The starting design is a 93-residue minibinder that rests against its target, a bacterial transglutaminase-like domain-containing protein, mainly through its third and fourth helices. The structures and binding effects described here are computational estimates, and it would take experiments to confirm them.

Target sequence: MSDRISTQAPVLDGQNLEPTLAPSYFIDSDNAAVQTFAEGVVGNGGDDIDRGVQLYYAVRDSIRYDPYDINCTPEGFRASTCLERARGFCITKAALLAASARAVGIPSRVGYGDVRNHLATPRLIEFMGTDEFVFHGYTELSLEGRWVKATPAFNLSLCERFGVLPLEFDGREDSLFHPYDAAGRRHMEYVRQRGSYDEIPFDDIMAAFHKYYPRAMERGFRVQDADFESDAGQDSNSQEGQSLEQQ

Starting binder: MSRDDDESYSDQDFLLESDDPEERRRAYRRFVRRSLRRIPELIRRFFSSVARLFRENGPFSPESRRRVRESLARLVRIVRAKFEPIAYYGGLL

Co-folded model of the target and the binder:
């Protein structure tokens, strides 16, 4: 794999938008299936806010979030691969939203932050060795001259299993996790920003995954004989009341 | 440029980070005002989208009725979701 695919520096806001509209190896907005998906979702009507919102919900709910099976190869991180498999996680779902947006002429990029994941199942925490997820991915869309952040990771059925409200997106305000919901239950906390990129910084992500998740990487980032949504349903009761008293 | 215009998540961070109770209350009021101002915009966009849909497909087609229902449900969810962080950050004060 070429180092150039994976080593892009963060992009400064307000710079040249051409890289945020062009297809790239991972954000492969020129892939035929990606184009068909994006065009089918947005149809012929609406402005870019309408289109961005439509794409957000299509990616959020058509692509199942599954951190038990992460294909840590360049091919596995392509937006088109995420679409084909109808499965992904925060990084690949954010890339699919970005690719779909570029396919319909909306400038887009991917952003990353490190999060403490209070919604991880006990099995996932043991598998990864930590509750901290480095390079948690989100999408930035340029809508009405502003960059707006969207987090399409958690599909609706997963949120129902966790007993939390799904993230909504209106095309104007950032859609990011909050530390707690209105009931005081823990969600995800952003602990560090890693910036925004025109392309997935694959080598940097793999270096971080090897550093922070060496056992998961050694096992091919696959949790055997388990289903993430099933585990999430089993754990929702144990998080419900106890989280309120810890703060 | 005003800090208020460009820093919506910064108001939330400021609520968590400031030692000054009066600054926290001001940031909270700005956050609440900005959040609630979005509701009329969302309603206007909903009706604008419905009008566009009716021009393109007619008001009585199954496609129009389905899309209106989906858009209305989404509007209700987004409006409701604006109150979750208001309640959370209000409780910190």
């Amino acid at each position: 794999m070429s180092d150039r695919i994976s080593t892009q520096a963060p992009v400064l806001d307000g710079q040249n938008l051409e890289p945020t509209l062009a297809p790239s190896y991972f954000i492969d907005s020129d892939n035929a299936a990606v184009q068909t998906f994006a065009e089918g979702v947005v149809g012929n009507g609406g402005d870019d806010i309408d289109r961005g919102v439509q794409l957000y919900y299509a990616v959020r709910d058509s692509i199942r979030y599954d951190p038990y099976d992460i294909n840590c190869t360049p091919e596995g991180f392509r937006a088109s691969t995420c679409l084909e498999r109808a499965r992904g996680f925060c990084i690949t779902k954010a890339a699919l939203l970005a690719a779909s947006a570029r396919a319909v002429g909306i400038p887009s990029r991917v952003g990353y932050g490190d999060v403490r994941n209070h919604l991880a199942t006990p099995r996932l925490i043991e598998f990864m060795g930590t509750d901290e997820f480095v390079f948690h991915g989100y999408t930035e869309l340029s809508l009405e001259g502003r960059w707006v952040k969207a987090t399409p990771a958690f599909n609706l059925s997963l949120c129902e299993r966790f007993g939390v409200l799904p993230l909504e997106f209106d095309g104007r305000e950032d859609s990011l996790f909050h530390p707690y919901d209105a009931a005081g239950r823990r969600h995800m906390e952003y602990v560090r920003q890693r910036g925004s990129y025109d392309e997935i910084p694959f080598d940097d992500i793999m270096a971080a995954f090897h550093k922070y998740y060496p056992r998961a990487m050694e096992r091919g980032f696959r949790v055997q004989d388990a289903d993430f949504e099933s585990d999430a349903g089993q754990d929702s009761n144990s998080q419900e009341g106890q989280s309120l008293e810890q703060q | 440029m005003s800090r208020d215009d460009d820093e919506s998540y910064s108001d939330q961070d400021f609520l968590l980070e400031s030692d000054d109770p009066e600054e926290r209350r001001r940031a909270y009021r700005r956050f609440v005002r900005r959040s609630l101002r979005r509701i009329p915009e969302l309603i206007r966009r909903f009706f604008s989208s419905v009008a566009r849909l009716f021009r393109e497909n007619g008001p009585f087609s199954p496609e129009s009725r389905r899309r209106v229902r989906e858009s209305l449900a989404r509007l209700v969810r987004i409006v409701r979701a604006k109150f979750e962080p208001i309640a959370y950050y209000g409780g910190l004060l």

On helix 3, binder R45 and R52 reach an acidic patch formed by target D47 and D50, while binder R34, R38 and E41 meet target R172 and E173. Helix 4 runs from target V53 and Y57, past E168 and D170, to the loop holding H178 and Y180. Each trial makes replacements in the best design so far, the incumbent, and is compared with it.

What does R74S do on helix 4, where the binder's arginine packs against target V53 and Y57?

Result: The modelled interaction gets much weaker, and the variant has no reliable pose. Serine is probably too short to cover the surface that arginine reaches.

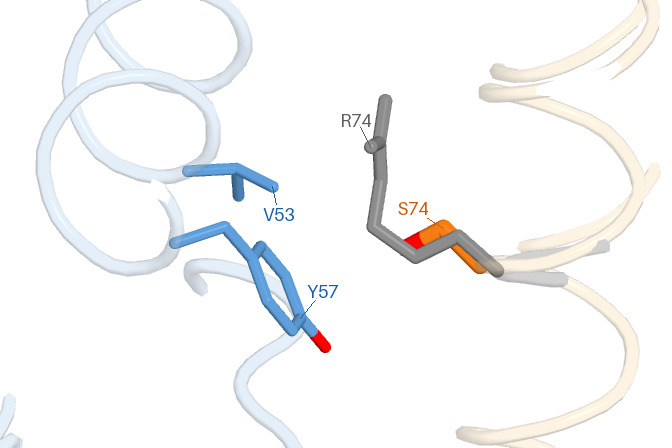
R74S, overlaid on the earlier pose beside target V53 and Y57, with the old side chain gray, the new one orange and target residues blue. Throughout, dashed lines are the polar contacts of just the one model drawn; the text goes by what most predictions agree on, which may be fewer bonds.

How does P85A fare, replacing a helix 4 proline that lies against target H178?

Result: The modelled interaction gets stronger, and P85A enters the incumbent. Alanine only grazes target Y180, but the binder shifts, bringing its R52 against target G45 and its R38 against target R172. Proline disrupts helical hydrogen bonding, so the benefit may come from a more regular helix.

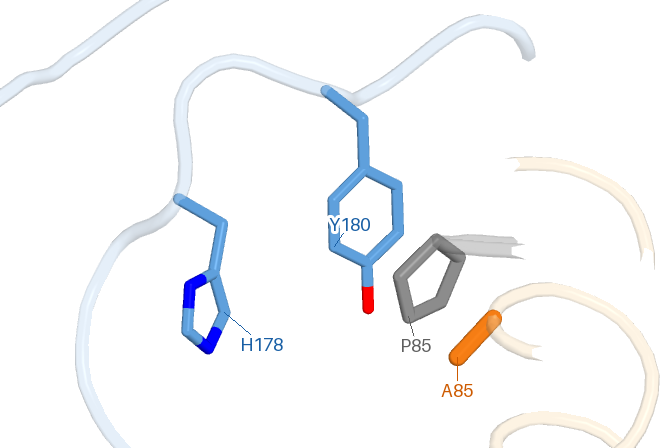
P85A with target H178 and Y180.

Binder Y88, further along helix 4, rests on target Y180. What happens when Y88F removes its hydroxyl?

Result: The modelled interaction hardly changes, and tyrosine stays. In a shifted pose, phenylalanine packs against target P179, suggesting that the ring matters more than the hydroxyl.

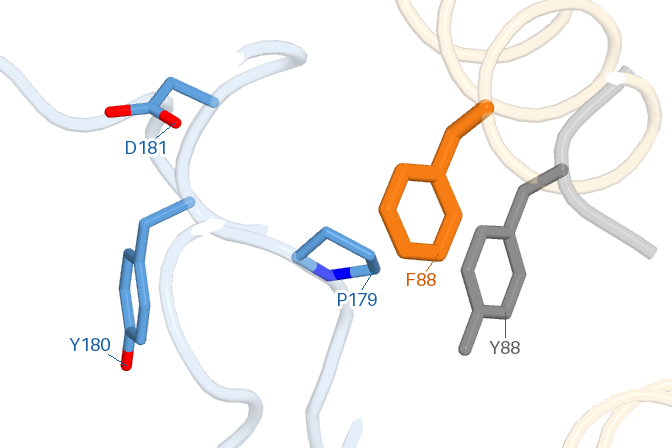
Y88F with target P179, Y180 and D181.

And Y88H, which offers target Y180 a different ring in place of that tyrosine?

Result: This time the modelled interaction is much weaker. The binder moves, and histidine only brushes target Y180 and A182. A smaller, more polar ring seems a poor substitute against this loop.

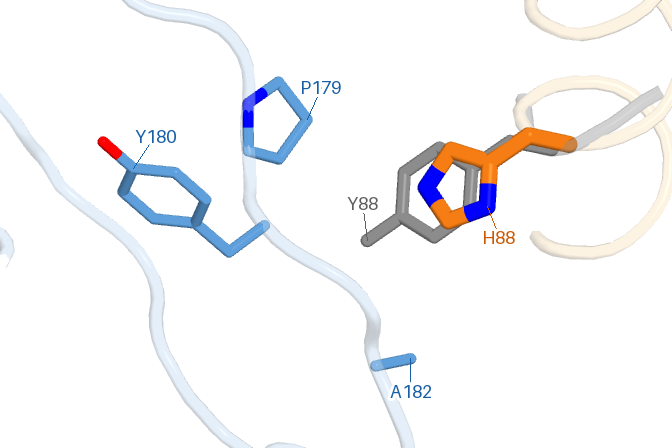
Y88H with target P179, Y180 and A182, the old binder overlaid on the new pose.

On helix 3, binder E56 sits just within reach of target N44 and G45. What comes of E56S?

Result: A stronger modelled interaction carries E56S forward. The pose shifts, but serine makes no consistent contact, so the contacts offer no explanation. Removing a negative charge near the target's acidic patch is one possibility.

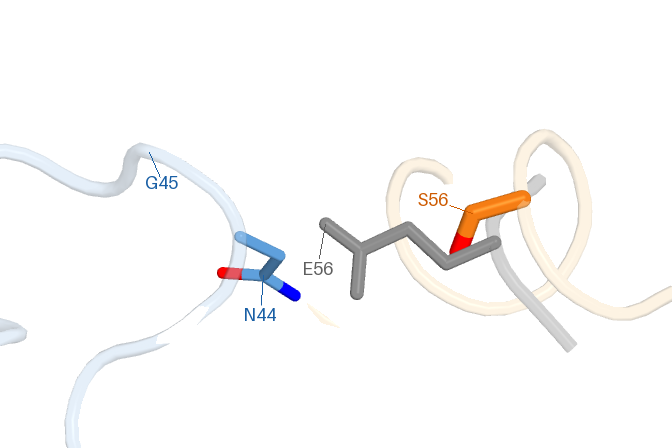
E56S with target N44 and G45.

Neither binder Y9, in a loop, nor binder N57, on helix 3, touches the target consistently. What does Y9K/N57Y do?

Result: The modelled interaction strengthens, and both replacements join the incumbent. Neither new side chain makes a lasting contact, and binder R45 loses a salt bridge to target E144 that the previous incumbent had. The contacts do not account for the gain, and neither replacement can be credited alone.

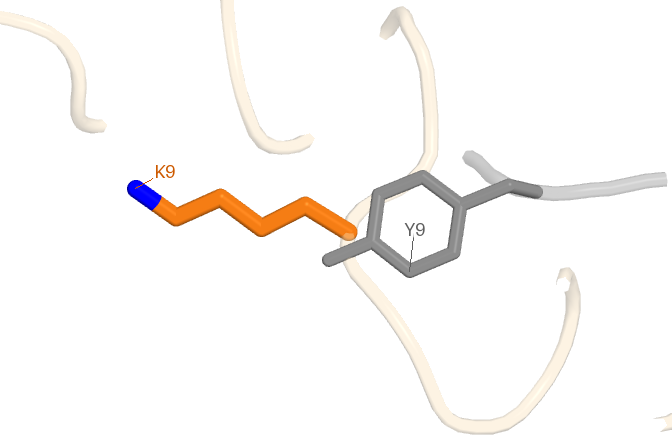
Y9K, with the old binder overlaid on the new pose and no target residue close enough to draw.

Binder Y88 now lies against both P179 and Y180 of the target. How does Y88F fare in this setting?

Result: Again the modelled interaction is about the same, and the incumbent stands. Phenylalanine keeps the same partners despite a shift in pose, supporting the idea that the hydroxyl contributes little.

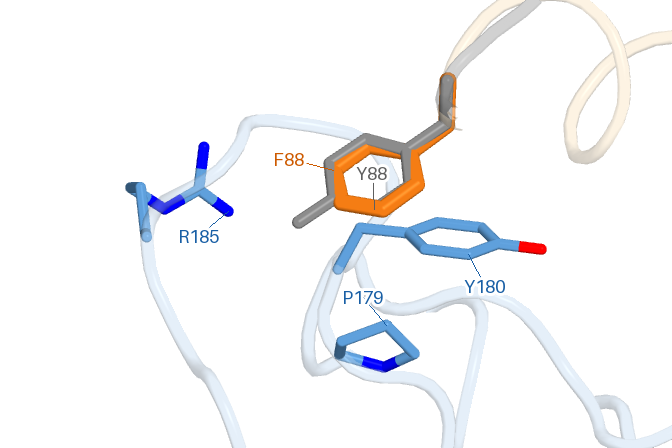
Y88F with target P179, Y180 and R185.

Binder R38 forms a salt bridge with target E173 while lying against the like-charged R172, and binder K82 pairs with target D170. What follows from R38H/K82Y?

Result: The modelled interaction weakens sharply, leaving no dependable pose. Histidine is mostly uncharged at neutral pH and tyrosine is neutral, so the pair probably forfeits the attraction to this loop's acidic residues. How much each replacement costs is unknown.

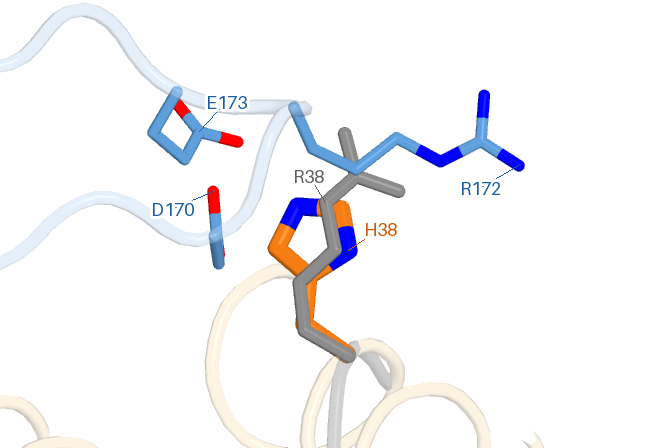
R38H, overlaid on the earlier pose, with target D170, R172 and E173.

In the current incumbent, binder S56 makes a hydrogen bond to target N44. What does S56E do by restoring the original glutamate?

Result: There is little change in the modelled interaction, so serine stays. Glutamate also hydrogen-bonds to N44 and packs against it, and binder R45 regains target E144. Serine's earlier advantage apparently depends on the surrounding sequence or pose, which argues against a simple charge explanation.

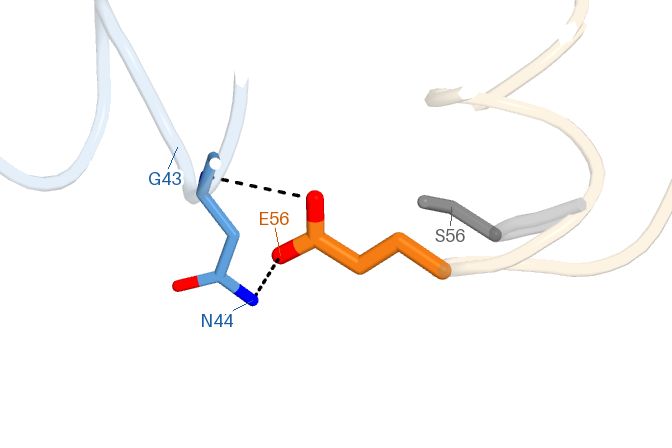
S56E with target G43 and N44.

Binder R38 sits between opposite charges, target R172 and E173. What if R38E reverses its own?

Result: The modelled interaction becomes far weaker. Glutamate still lies against R172 but forms no salt bridge with it, and the bridge to E173 is gone. The binder shifts, and its Y88 leaves target P179. With target D170 also nearby, this spot appears to favor a positive charge despite R172.

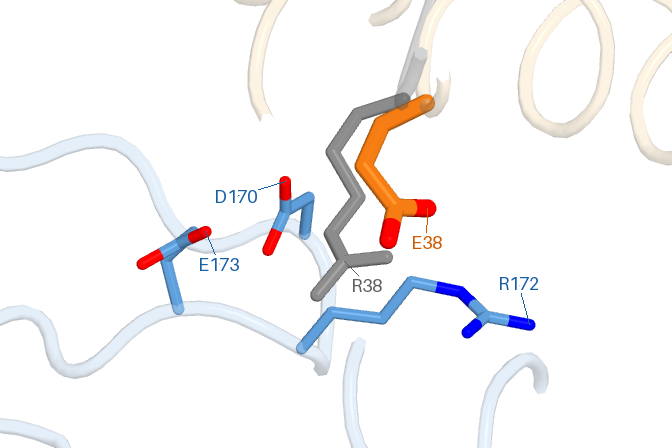
R38E with target D170, R172 and E173.

On helix 3, binder R45 forms salt bridges with target D47 and D50, packs on I49 and sits near R172. How does R45M, a long but uncharged substitute, fare?

Result: The modelled interaction is far weaker. Methionine leaves the acidic patch and rests against target R172. As the pose changes, binder R34 loses its bridge to target E173 and binder K82 its bridge to target D170. The charge at position 45 may help hold the whole binder in register.

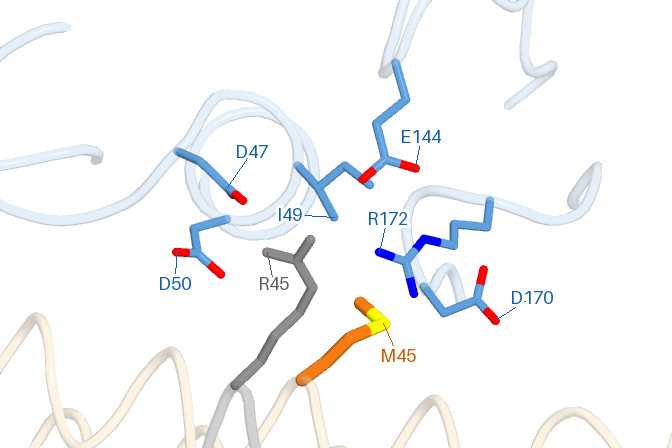
R45M with target D47, I49, D50, E144, D170 and R172.

What about R45K, which keeps a positive charge where the arginine meets target D47, I49 and D50?

Result: The modelled interaction weakens, though less than with methionine. Lysine holds D50 but misses D47 and I49. Binder S10 and Q12 pick up hydrogen bonds to target D174 in the shifted pose, while binder R38 and R52 lose their salt bridges. Arginine's broad guanidinium group probably spans neighboring aspartates in a way that lysine's single amine does not.

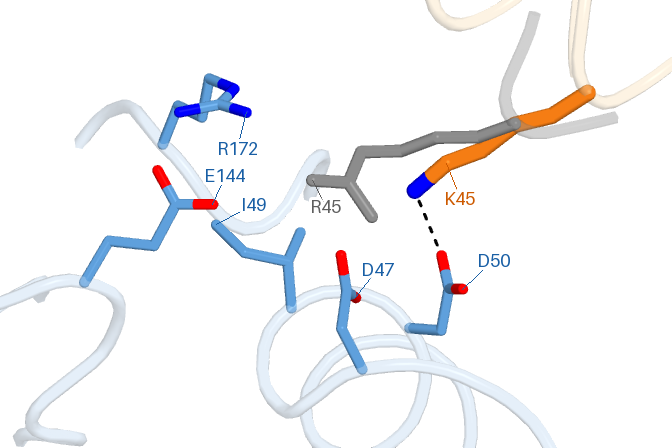
R45K with target D47, I49, D50, E144 and R172.

Binder R74 now packs against target Y57. What does the same arginine-to-lysine exchange, R74K, do here?

Result: A weaker modelled interaction leaves the incumbent in place. Lysine still touches the tyrosine, but the pose shifts, parting binder R77 from target L156 and binder I78 from target D170. Arginine's flat end may suit the aromatic surface better.

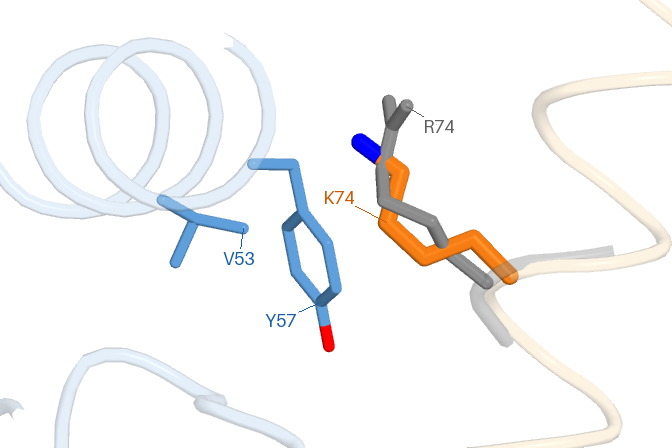
R74K with target V53 and Y57.

How does R74L fare, placing a purely hydrophobic side chain where the arginine meets target Y57?

Result: The modelled interaction weakens greatly. Leucine also packs on the tyrosine, while the binder moves and its R77 loses target L156, so contacts alone do not explain the size of the drop. Serine, lysine and leucine together suggest that length and positive charge both count here, with arginine's shape adding something more.

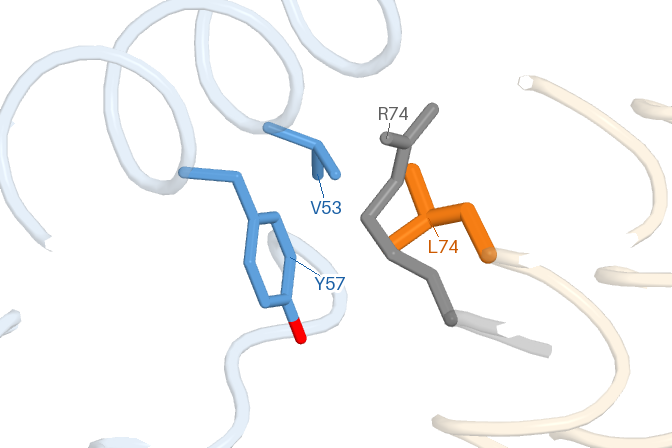
R74L with target V53 and Y57.

Binder S2, on helix 1, has no regular partner, and binder R67, on helix 4, only skims target G40 and V41. What does S2R/R67L bring?

Result: The modelled interaction stays roughly level, and neither replacement is kept. The new arginine hydrogen-bonds to the backbone of target R194 and packs on target Y197, while leucine makes no consistent contact. These peripheral contacts may be worth little, or the replacements may offset each other. Binder R77 loses target L156 here too, so that loss alone is unlikely to explain the setbacks at position 74.

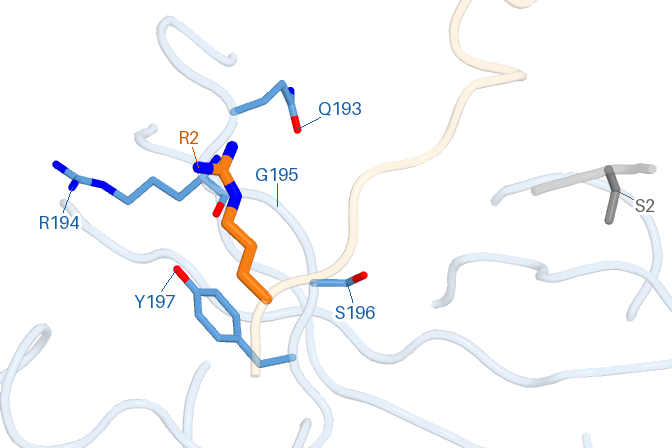
S2R with target Q193, R194, G195, S196 and Y197, the old binder overlaid on the new pose.

On helix 3, binder R52 lies against target G45 and forms a salt bridge with target D50. What is the effect of R52G?

Result: The modelled interaction gets much weaker. Glycine is left just skimming G45, and the pose changes enough to pull binder R77 off target L156 and E168 and binder Y88 off target P179. Losing the salt bridge is a likely cause, and glycine may also loosen the helix.

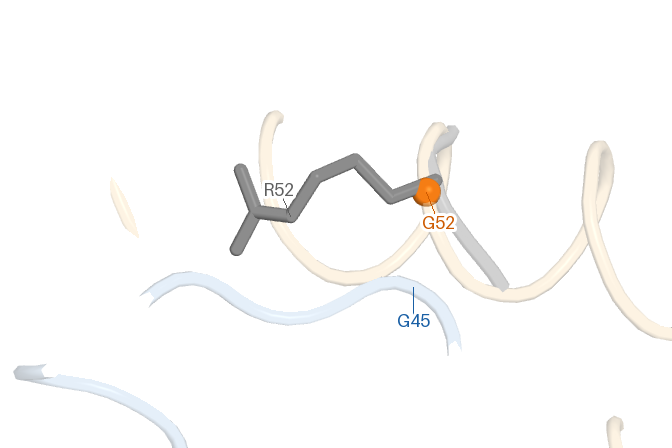
R52G with target G45, the old binder overlaid on the new pose.

Binder E41, also on helix 3, forms a salt bridge with target R172. What happens with E41R?

Result: Here the modelled interaction is much weaker. The new arginine has only slight contact with R172, and the binder shifts. Fresh hydrogen bonds, from binder S49 to target D50 and from binder Y57 to the backbone of target N44, do not compensate. Attraction has probably become repulsion, and E41 may also have buffered the charges of binder R38 and R45, both close to R172.

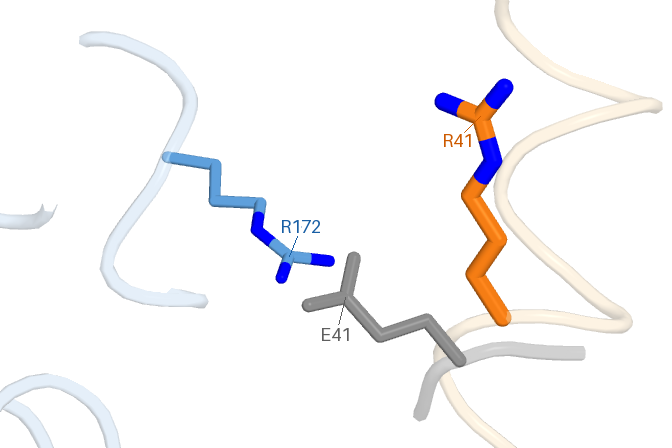
E41R with target R172.

What does R67K do, given the binder arginine's light contact with target G40 and V41?

Result: The modelled interaction is essentially unchanged, and arginine stays. Lysine has no regular partner, and in the shifted pose binder R45 regains target E144. Position 67 seems to lie too far toward the edge for this exchange to matter.

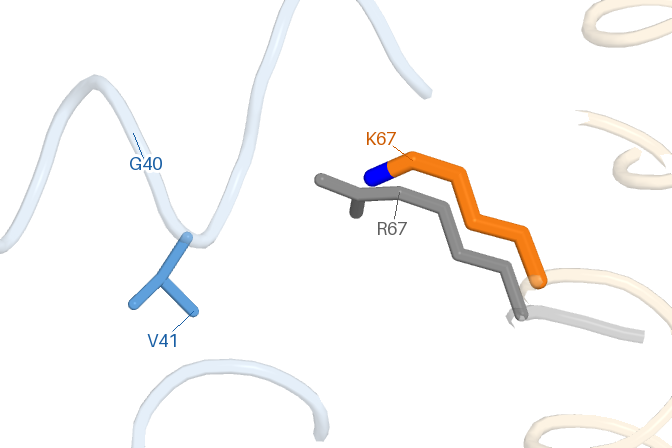
R67K with target G40 and V41.

The best design overall is Y9K/E56S/N57Y/P85A. Its modelled interaction is much stronger than that of the starting design, and its interface is predicted with confidence.

Final binder: MSRDDDESKSDQDFLLESDDPEERRRAYRRFVRRSLRRIPELIRRFFSSVARLFRSYGPFSPESRRRVRESLARLVRIVRAKFEAIAYYGGLL

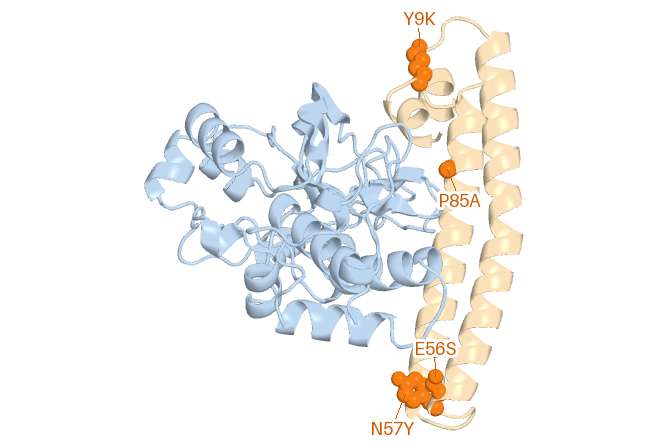
The whole final complex, with the target pale blue, the binder pale orange and side chains that differ from the start as orange spheres.

For this target, the predictions favor a binder that matches charges position by position. On helix 3, that means arginine at 45 for target D47 and D50, arginine at 52 for D50, arginine at 38 for E173, and glutamate at 41 opposite target R172. Binder R34 and K82 also pair with target E173 and D170, though neither was replaced on its own. On helix 4, the predictions favor arginine at 74 against target Y57, alanine over proline at 85, and tyrosine or phenylalanine at 88 against target P179 and Y180.

Binder positions 56 and 67 look more forgiving, and K9 and Y57 in the binder are supported only as a pair. The changes to avoid, on these predictions, are reversing the charge at 38 or 41, removing it at 45, 52 or 74, substituting lysine at 45 or 74, and placing histidine at 88.